# Designing a minibinder against acyl-CoA dehydrogenase

The target is an acyl-CoA dehydrogenase from the Terrabacteria group.

Target sequence: MSEERRLLVETAHQVFGRPGVDAWREVDKAGLADLGTDADLADVAAVIRVSAYEGTDIDFAERVMPELGDPQRRGALMRAIQIVGALERVRDLTVAYAAERRQFGQPLNRFQAVQQMLAELAGEVALAATAVETAVADPLSAKLVASAKVAAGGAAGRGATIAHQVHGAIGFTHEHQLHRWTTKLWAWRDEFGTESAWAEALGDLVARAGADRLWEVVTGE

Starting binder: MKSIFKSLFDIAKDSSTYAAFAIQLLIIAKHFPDEEIRKIAKELLKEIQKNGGNYEEFKKFFKKFIK

Predicted complex (target, then binder):
């Protein structure tokens, strides 16, 4: 990662992580409001991802996401990026909770079932991130954008479920904080097309190529 | 490790949505950080290719694979 992108991400965390301030004013002061006009998509996506990680309540992604020639694909990729950021926050909250919360004289992360759930959650986050980063590198690919929304949507549902199982196993004292991000995951999962709708769109690509041409669609087209 | 592929296969309800699973496997095989996961994705893609992309043939294989 370039030094410039590292600084951009650090700045974004500072801007979006500040409670109780005028978020648009801080965005403007940091020069982030016009990011979509001059930055490449990888930089825009990195900042959107941070805004979702920090739980911003402003429509920052909508402001800065570039046009991709199709409002539905723009919205789908934008939401997939935001899902990754929120999943990363959900993962971090859940790992921290399992390390601090105790039952039967031990932190939750000492129980094998919890260790398996944390590993699965980390895997879900990595799945979504891999698919989204691939689409960001080639954002005009209908195949890759659809795949990003399918992967992110699936991970949003599975990741939120795992997180609530870990947090709920001990009596719900901090579930309110988790719910801020999991509510966004469930909403974003269905916006600009469901994962099922995008999976069907990928199936249509195979059907147009010929029903026995799955491999050609997967690898080339 | 196999559990992520089990969850991922849930999108493949029929031969139409099966393409989404295959494309996700390709992305994982090329770009996923963990080497063992990339290897598993490559094995599953070889099985898809072997069957000519037939959903029912792959589903039988996959049920044994995740046992």
């Amino acid at each position: 990662m370039s030094e410039e992108r590292r600084l951009l991400v650090e700045t974004a965390h500072q801007v979006f992580g500040r409670p109780g301030v005028d978020a648009w004013r801080e965005v403007d002061k940091a020069g982030l409001a016009d990011l979509g006009t001059d930055a490449d998509l990888a930089d825009v996506a990195a900042v959107i991802r941070v805004s979702a990680y920090e739980g911003t309540d402003i429509d920052f992604a909508e402001r800065v996401m570039p046009e991709l020639g199709d409002p539905q694909r723009r919205g789908a990729l934008m939401r997939a990026i935001q899902i990754v950021g929120a999943l990363e926050r959900v993962r971090d909250l859940t790992v921290a909770y399992a390390a601090e919360r105790r039952q039967f004289g031990q932190p939750l992360n000492r129980f094998q079932a919890v260790q398996q759930m944390l590993a699965e959650l980390a895997g879900e986050v990595a799945l979504a991130a891999t698919a989204v980063e691939t689409a960001v590198a080639d954002p005009l690919s209908a195949k890759l954008v659809a795949s990003a929304k399918v992967a992110a949507g699936g991970a949003a549902g599975r990741g939120a479920t795992i997180a609530h199982q870990v947090h709920g196993a001990i009596g719900f004292t901090h579930e309110h904080q988790l719910h801020r991000w999991t509510t966004k995951l469930w909403a974003w999962r269905d916006e600009f097309g469901t994962e099922s709708a995008w999976a069907e769109a990928l199936g249509d690509l195979v059907a147009r190529a010929g029903a026995d041409r799955l491999w050609e669609v997967v690898t080339g087209e | 490790m196999k559990s992520i592929f089990k969850s991922l296969f849930d999108i493949a309800k029929d031969s139409s949505t099966y393409a989404a699973f295959a494309i996700q496997l390709l992305i994982i095989a090329k770009h996923f950080p963990d080497e063992e996961i990339r290897k598993i994705a490559k094995e599953l893609l070889k099985e898809i290719q072997k069957n000519g992309g037939n959903y029912e043939e792959f589903k039988k294989f996959f049920k044994k694979f995740i046992k």

All structures and binding effects described here are computed predictions, not laboratory measurements.

## Design 1: I11→K + A22→L + F32→Y

Problem: Binder I11 rests against target V150, E195 and A199, binder A22 against target L214, and binder F32 against target A126 and L127. What would you anticipate from these replacements?

Solution: A predicted decline, so the starting binder remains the working design. L22 adds target V218, but Y32 loses L127 and K11 abandons isoleucine's packing. That lost packing may outweigh the gain.

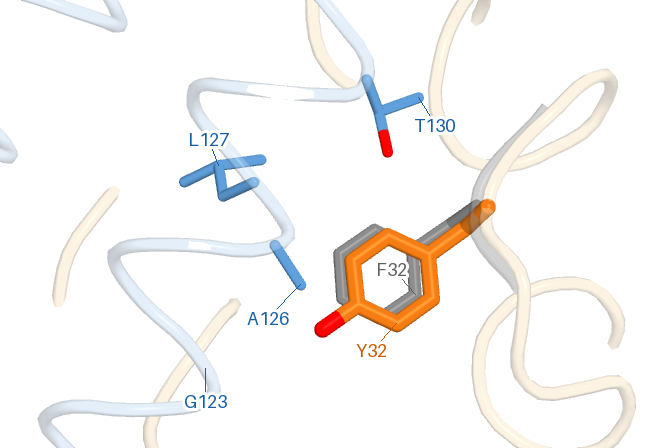
F32→Y near target A126 and L127, with the old side chain gray, the new orange and target residues blue. Throughout, dashed lines are the polar contacts of just the one model drawn; only those that persist from model to model count as bonds in the text.

## Design 2: Q24→K

Problem: Q24, in the binder's second helix, grazes target S147, V150 and A151. Should you prioritize lysine here?

Solution: No; predicted binding falls sharply. No reliable pose emerges, perhaps because these uncharged neighbors accommodate a charge poorly.

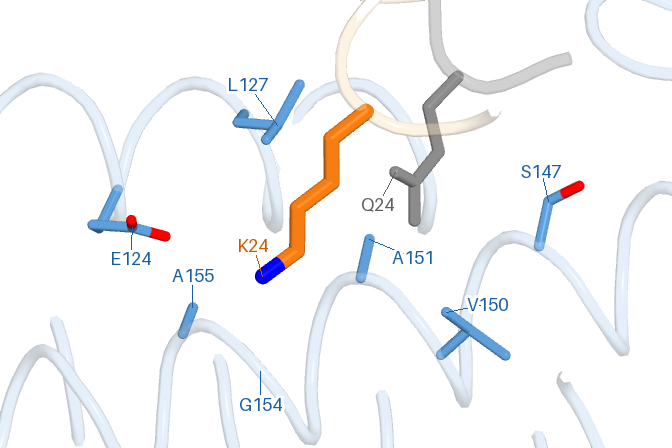
Q24→K near target S147, V150 and A151.

## Design 3: I23→L + Q24→M + I28→L

Problem: Binder I23 contacts target K143, L202 and V218, Q24 skims the target around S147, and I28 meets target L127. Are these replacements predicted to strengthen or weaken binding?

Solution: To weaken it greatly, leaving the binder's placement uncertain. All the new side chains are hydrophobic, suggesting that greasiness alone is insufficient.

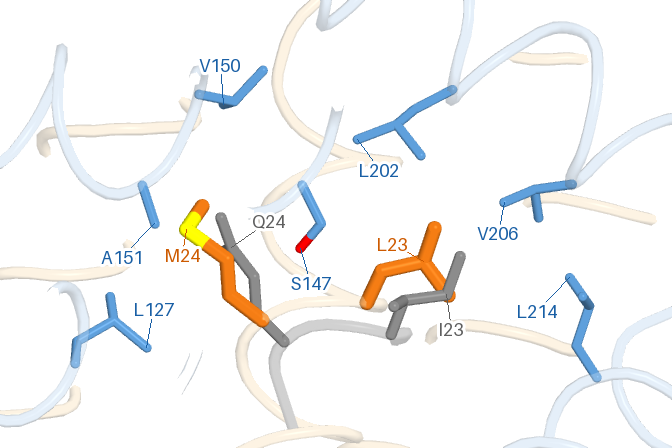
I23→L + Q24→M near target S147, V150 and L202.

## Design 4: A22→F + P33→T

Problem: Binder A22 sits against target L214, and loop residue P33 brushes target T130. Do these replacements tighten or loosen the modelled complex?

Solution: They loosen it severely, with no dependable pose. Phenylalanine may crowd the interface, or losing proline may relax the loop.

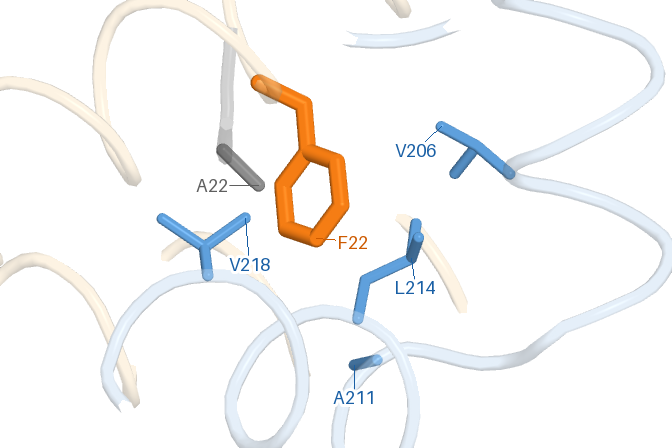
A22→F near target L214 and V218.

## Design 5: T17→D

Problem: T17, early in the binder's second helix, leans on target A199. What would you anticipate from aspartate?

Solution: A large predicted decline. D17 only grazes target A199 and E200. It probably sacrifices threonine's packing while bringing negative charge toward a glutamate.

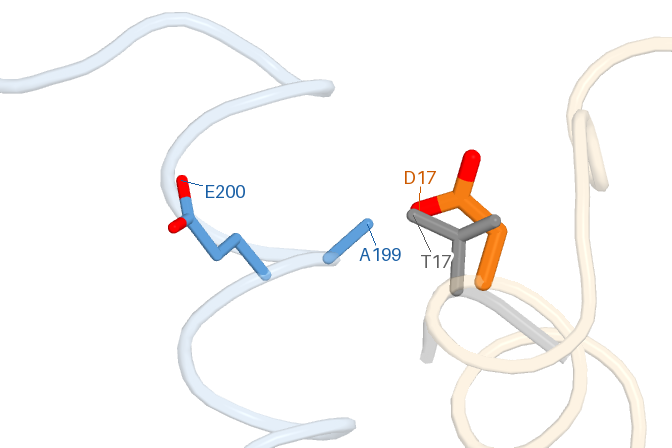
T17→D near target A199 and E200.

## Design 6: I11→L + S16→N + I28→L

Problem: Binder I11 covers target V150, E195 and A199, S16 skims target A199, E200 and G203, and I28 meets target L127. Does this combination deserve priority?

Solution: No; expected binding drops steeply. Without a trustworthy pose, contacts cannot show which replacement is responsible.

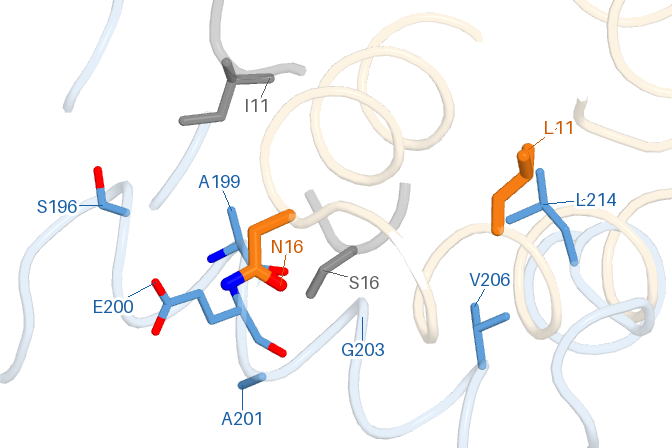
I11→L + S16→N, overlaid on the earlier pose, near target A199, E200 and G203.

## Design 7: L8→Y + P33→K + G52→A

Problem: Binder L8 and G52 make no lasting target contact, while P33 brushes target T130. Is this variant predicted to bind more strongly or more weakly?

Solution: Far more weakly, and its placement is unresolved. Replacing a loop's proline or glycine could disturb the binder's own shape.

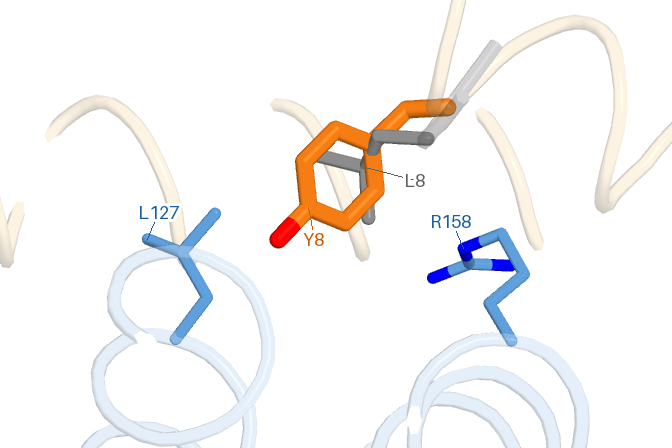
L8→Y near target L127 and R158.

## Design 8: I11→L

Problem: I11, in the binder's first helix, nestles against target V150, E195 and A199. Does leucine alone tighten or loosen the modelled complex?

Solution: It loosens it drastically, leaving no convincing pose. Leucine merely moves a branch along the side chain, so shape probably matters here. This replacement could suffice to explain design 6.

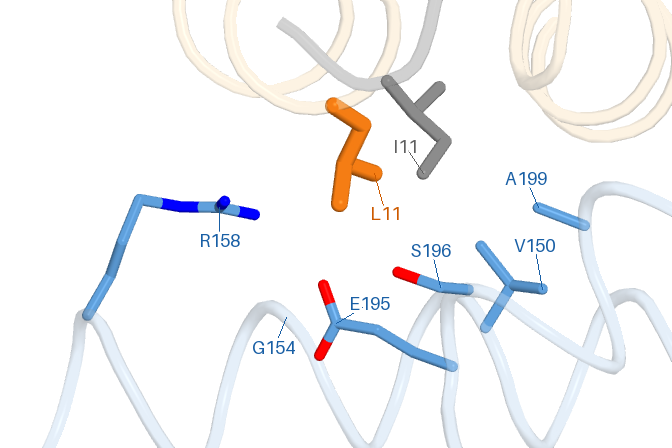
I11→L near target V150, E195 and A199.

## Design 9: P33→S + G53→F

Problem: Binder loop residues P33 and G53 lightly touch target T130 and L214, respectively. What outcome would you expect?

Solution: A steep decline in predicted binding, with no credible placement. Losing proline's rigidity or glycine's freedom might misalign the helices.

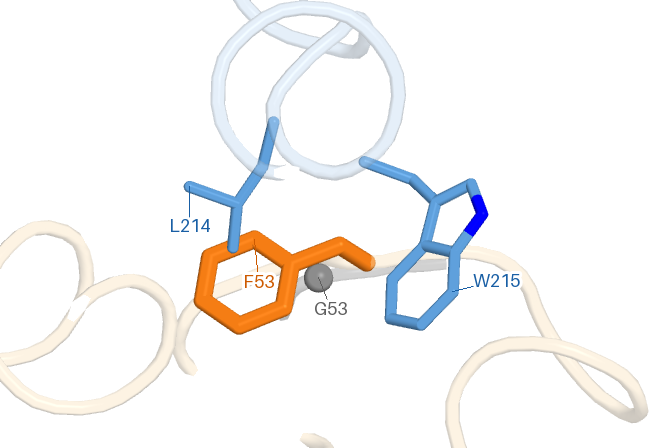
G53→F, overlaid on the earlier pose, near target L214 and W215.

## Design 10: I23→F

Problem: I23, midway along the binder's second helix, contacts target K143, L202 and V218. Should you prioritize phenylalanine?

Solution: Yes; predicted binding rises, and this becomes the working design. F23 keeps those partners and adds target V217, so the ring likely fills this largely hydrophobic patch better. Binder Q24 gains a hydrogen bond to the backbone of target S147, although I11 loses target V150.

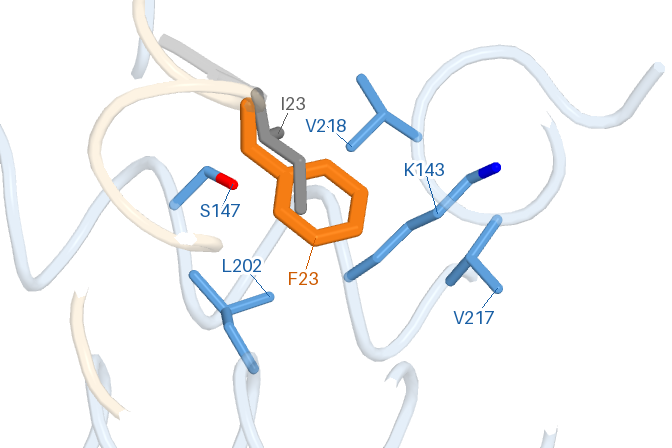
I23→F near target K143, L202, V217 and V218.

## Design 11: I11→L + A19→G

Problem: Binder I11 now rests on target E195 and A199, and binder A19 on target V206. Is this pair predicted to strengthen or weaken binding?

Solution: To weaken it. L11 loses A199 and G19 scarcely reaches V206. Binder Y18 loses target L214, and F23 loses target V217 and V218. These losses apparently outweigh gains that include hydrogen bonds from binder S7 to target E124 and R158.

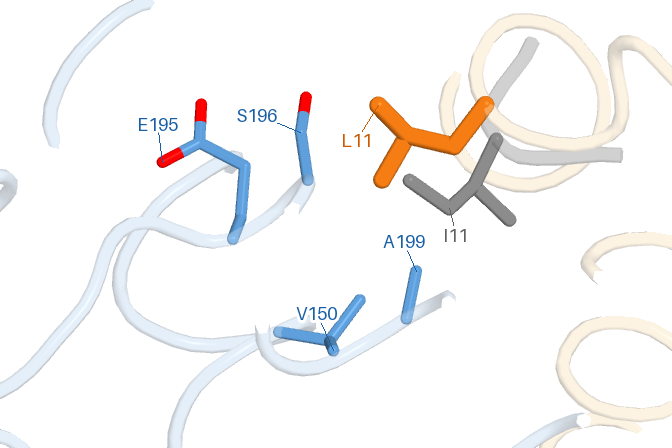
I11→L near target E195 and A199.

## Design 12: G52→K

Problem: Binder loop residue G52 just reaches target D212. Does lysine tighten or loosen the modelled complex?

Solution: Neither, so the working design keeps glycine. K52 also only grazes D212, suggesting that the opposite charges never pair closely.

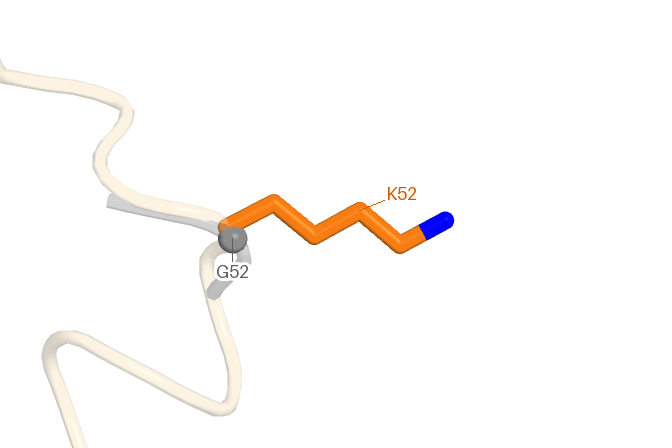
G52→K, with no target residue near enough to draw.

## Design 13: L45→R + I48→E

Problem: In the binder's third helix, L45 lies against target W215 and I48 against target L214. What would you anticipate from these replacements?

Solution: A large predicted decline, with no reliable pose. Charged side chains probably cover this hydrophobic surface poorly, though neither is tested alone.

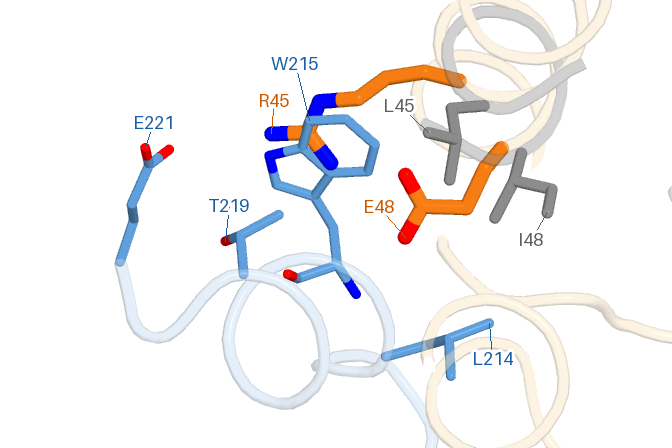
L45→R + I48→E, overlaid on the earlier pose, near target L214 and W215.

## Design 14: I11→V + F32→T

Problem: Binder I11 contacts target E195 and A199, while binder F32 covers target A126 and L127. Should you prioritize this pair?

Solution: There is no particular reason to; predicted binding is about the same, and neither is kept. V11 retains both partners, perhaps because it branches like isoleucine. T32 hydrogen-bonds to target T130. The pose shifts, gaining contacts on the binder's first helix while losing some on its second.

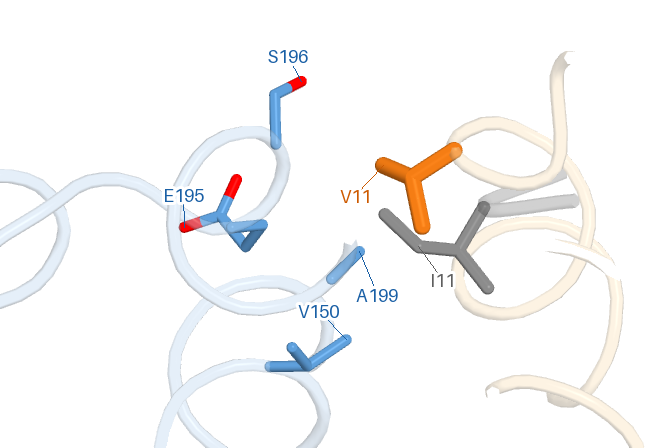
I11→V near target E195 and A199.

## Design 15: S3→R

Problem: S3, in the binder's first helix, brushes target E120. Is arginine predicted to strengthen or weaken binding?

Solution: Neither, so serine stays. R3 forms a salt bridge with E120, but shedding water and immobilizing a long side chain may cancel the benefit.

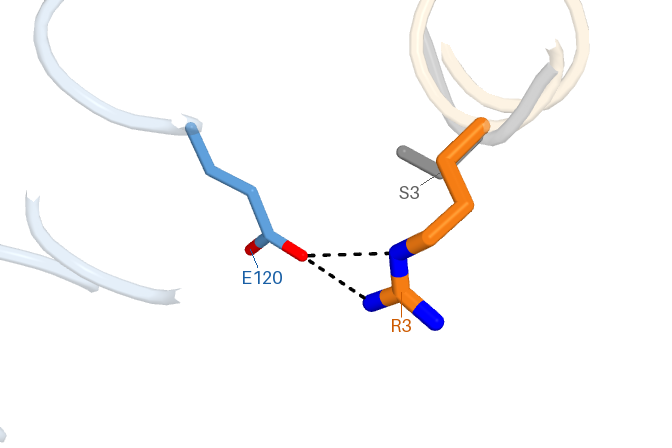
S3→R near target E120.

## Design 16: H31→N + F32→H + Q49→R

Problem: Binder H31 rests on target T134, F32 on target A126 and L127, and Q49 on target W215. Do these replacements tighten or loosen the modelled complex?

Solution: They tighten it, and all three join the working design. N31 hydrogen-bonds to T134, H32 makes only glancing contact, and R49 stays against W215. Pairing an amide with threonine's hydroxyl may help, but the individual effects are not separated.

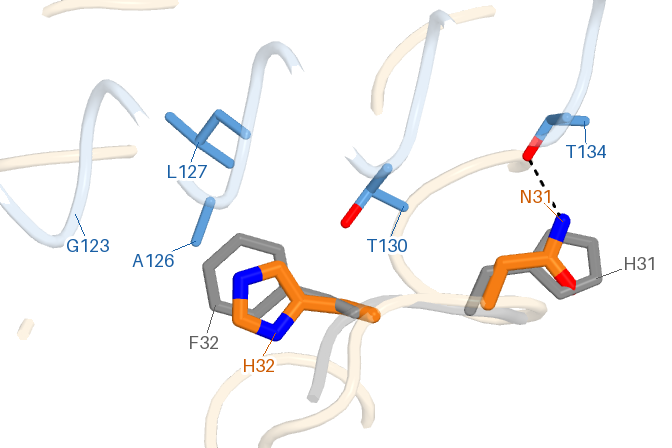
H31→N + F32→H near target L127, T130 and T134.

## Design 17: S7→N + S16→N

Problem: Binder S7 lies against target R158, and binder S16 skims target A199, E200 and G203. What would you anticipate from two asparagines?

Solution: A predicted improvement, and both are kept. N7 retains R158 and hydrogen-bonds to target E120. N16 hydrogen-bonds to E200's backbone and side chain and settles against G203. The longer amides plausibly reach partners that serine cannot, together outweighing a new like-charge approach between binder D14 and target E200.

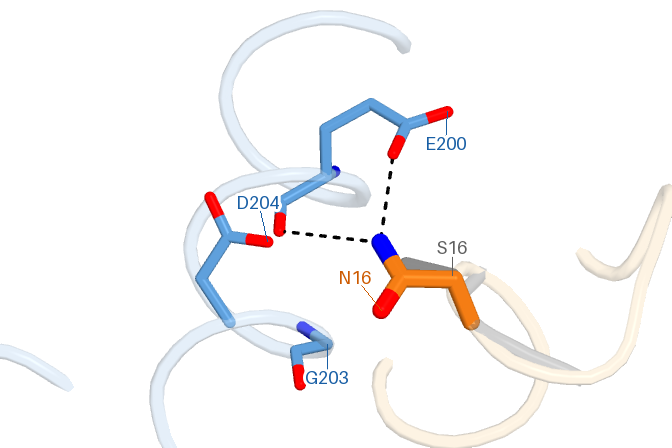
S16→N near target E200, G203 and D204.

## The resulting binder

Design 17 is the best overall, with predicted binding far better than the start. It carries S7→N + S16→N + I23→F + H31→N + F32→H + Q49→R.

Final binder: MKSIFKNLFDIAKDSNTYAAFAFQLLIIAKNHPDEEIRKIAKELLKEIRKNGGNYEEFKKFFKKFIK

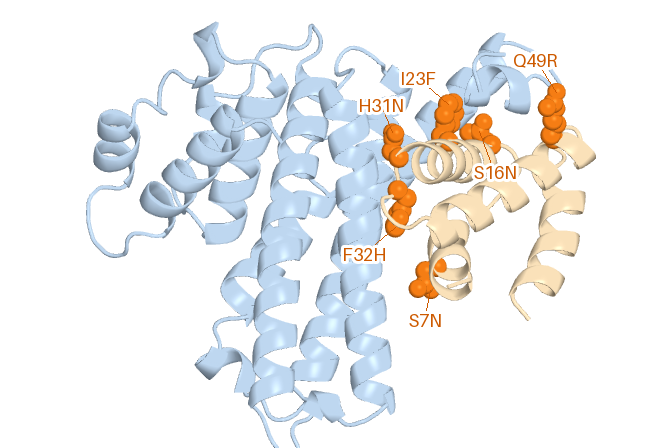
The final complex, with the target pale blue, the binder pale orange and the replaced side chains as orange spheres.

## What this target wants

The predictions favor a hydrophobic face on the binder's second helix. Aromatic F23, the only gain isolated to one replacement, fits against target K143, L202, V217 and V218. Binder Y18, L26, I27 and I28 extend that face, alongside small alanines at 19, 20 and 22. On the flanking helices, position 11 appears to prefer isoleucine or valine, while L45 and R49 cover target W215.

Around this core, the predictions favor neutral hydrogen-bonding groups: asparagines at binder positions 7, 16 and 31, facing target E120, E200 and T134. Each is supported only in combination with other replacements.

They argue against leucine at binder position 11, aspartate at 17 and lysine at 24. Combined replacements also suggest caution with glycine at 19, bulk at 22, charges at 45 and 48, and removing P33.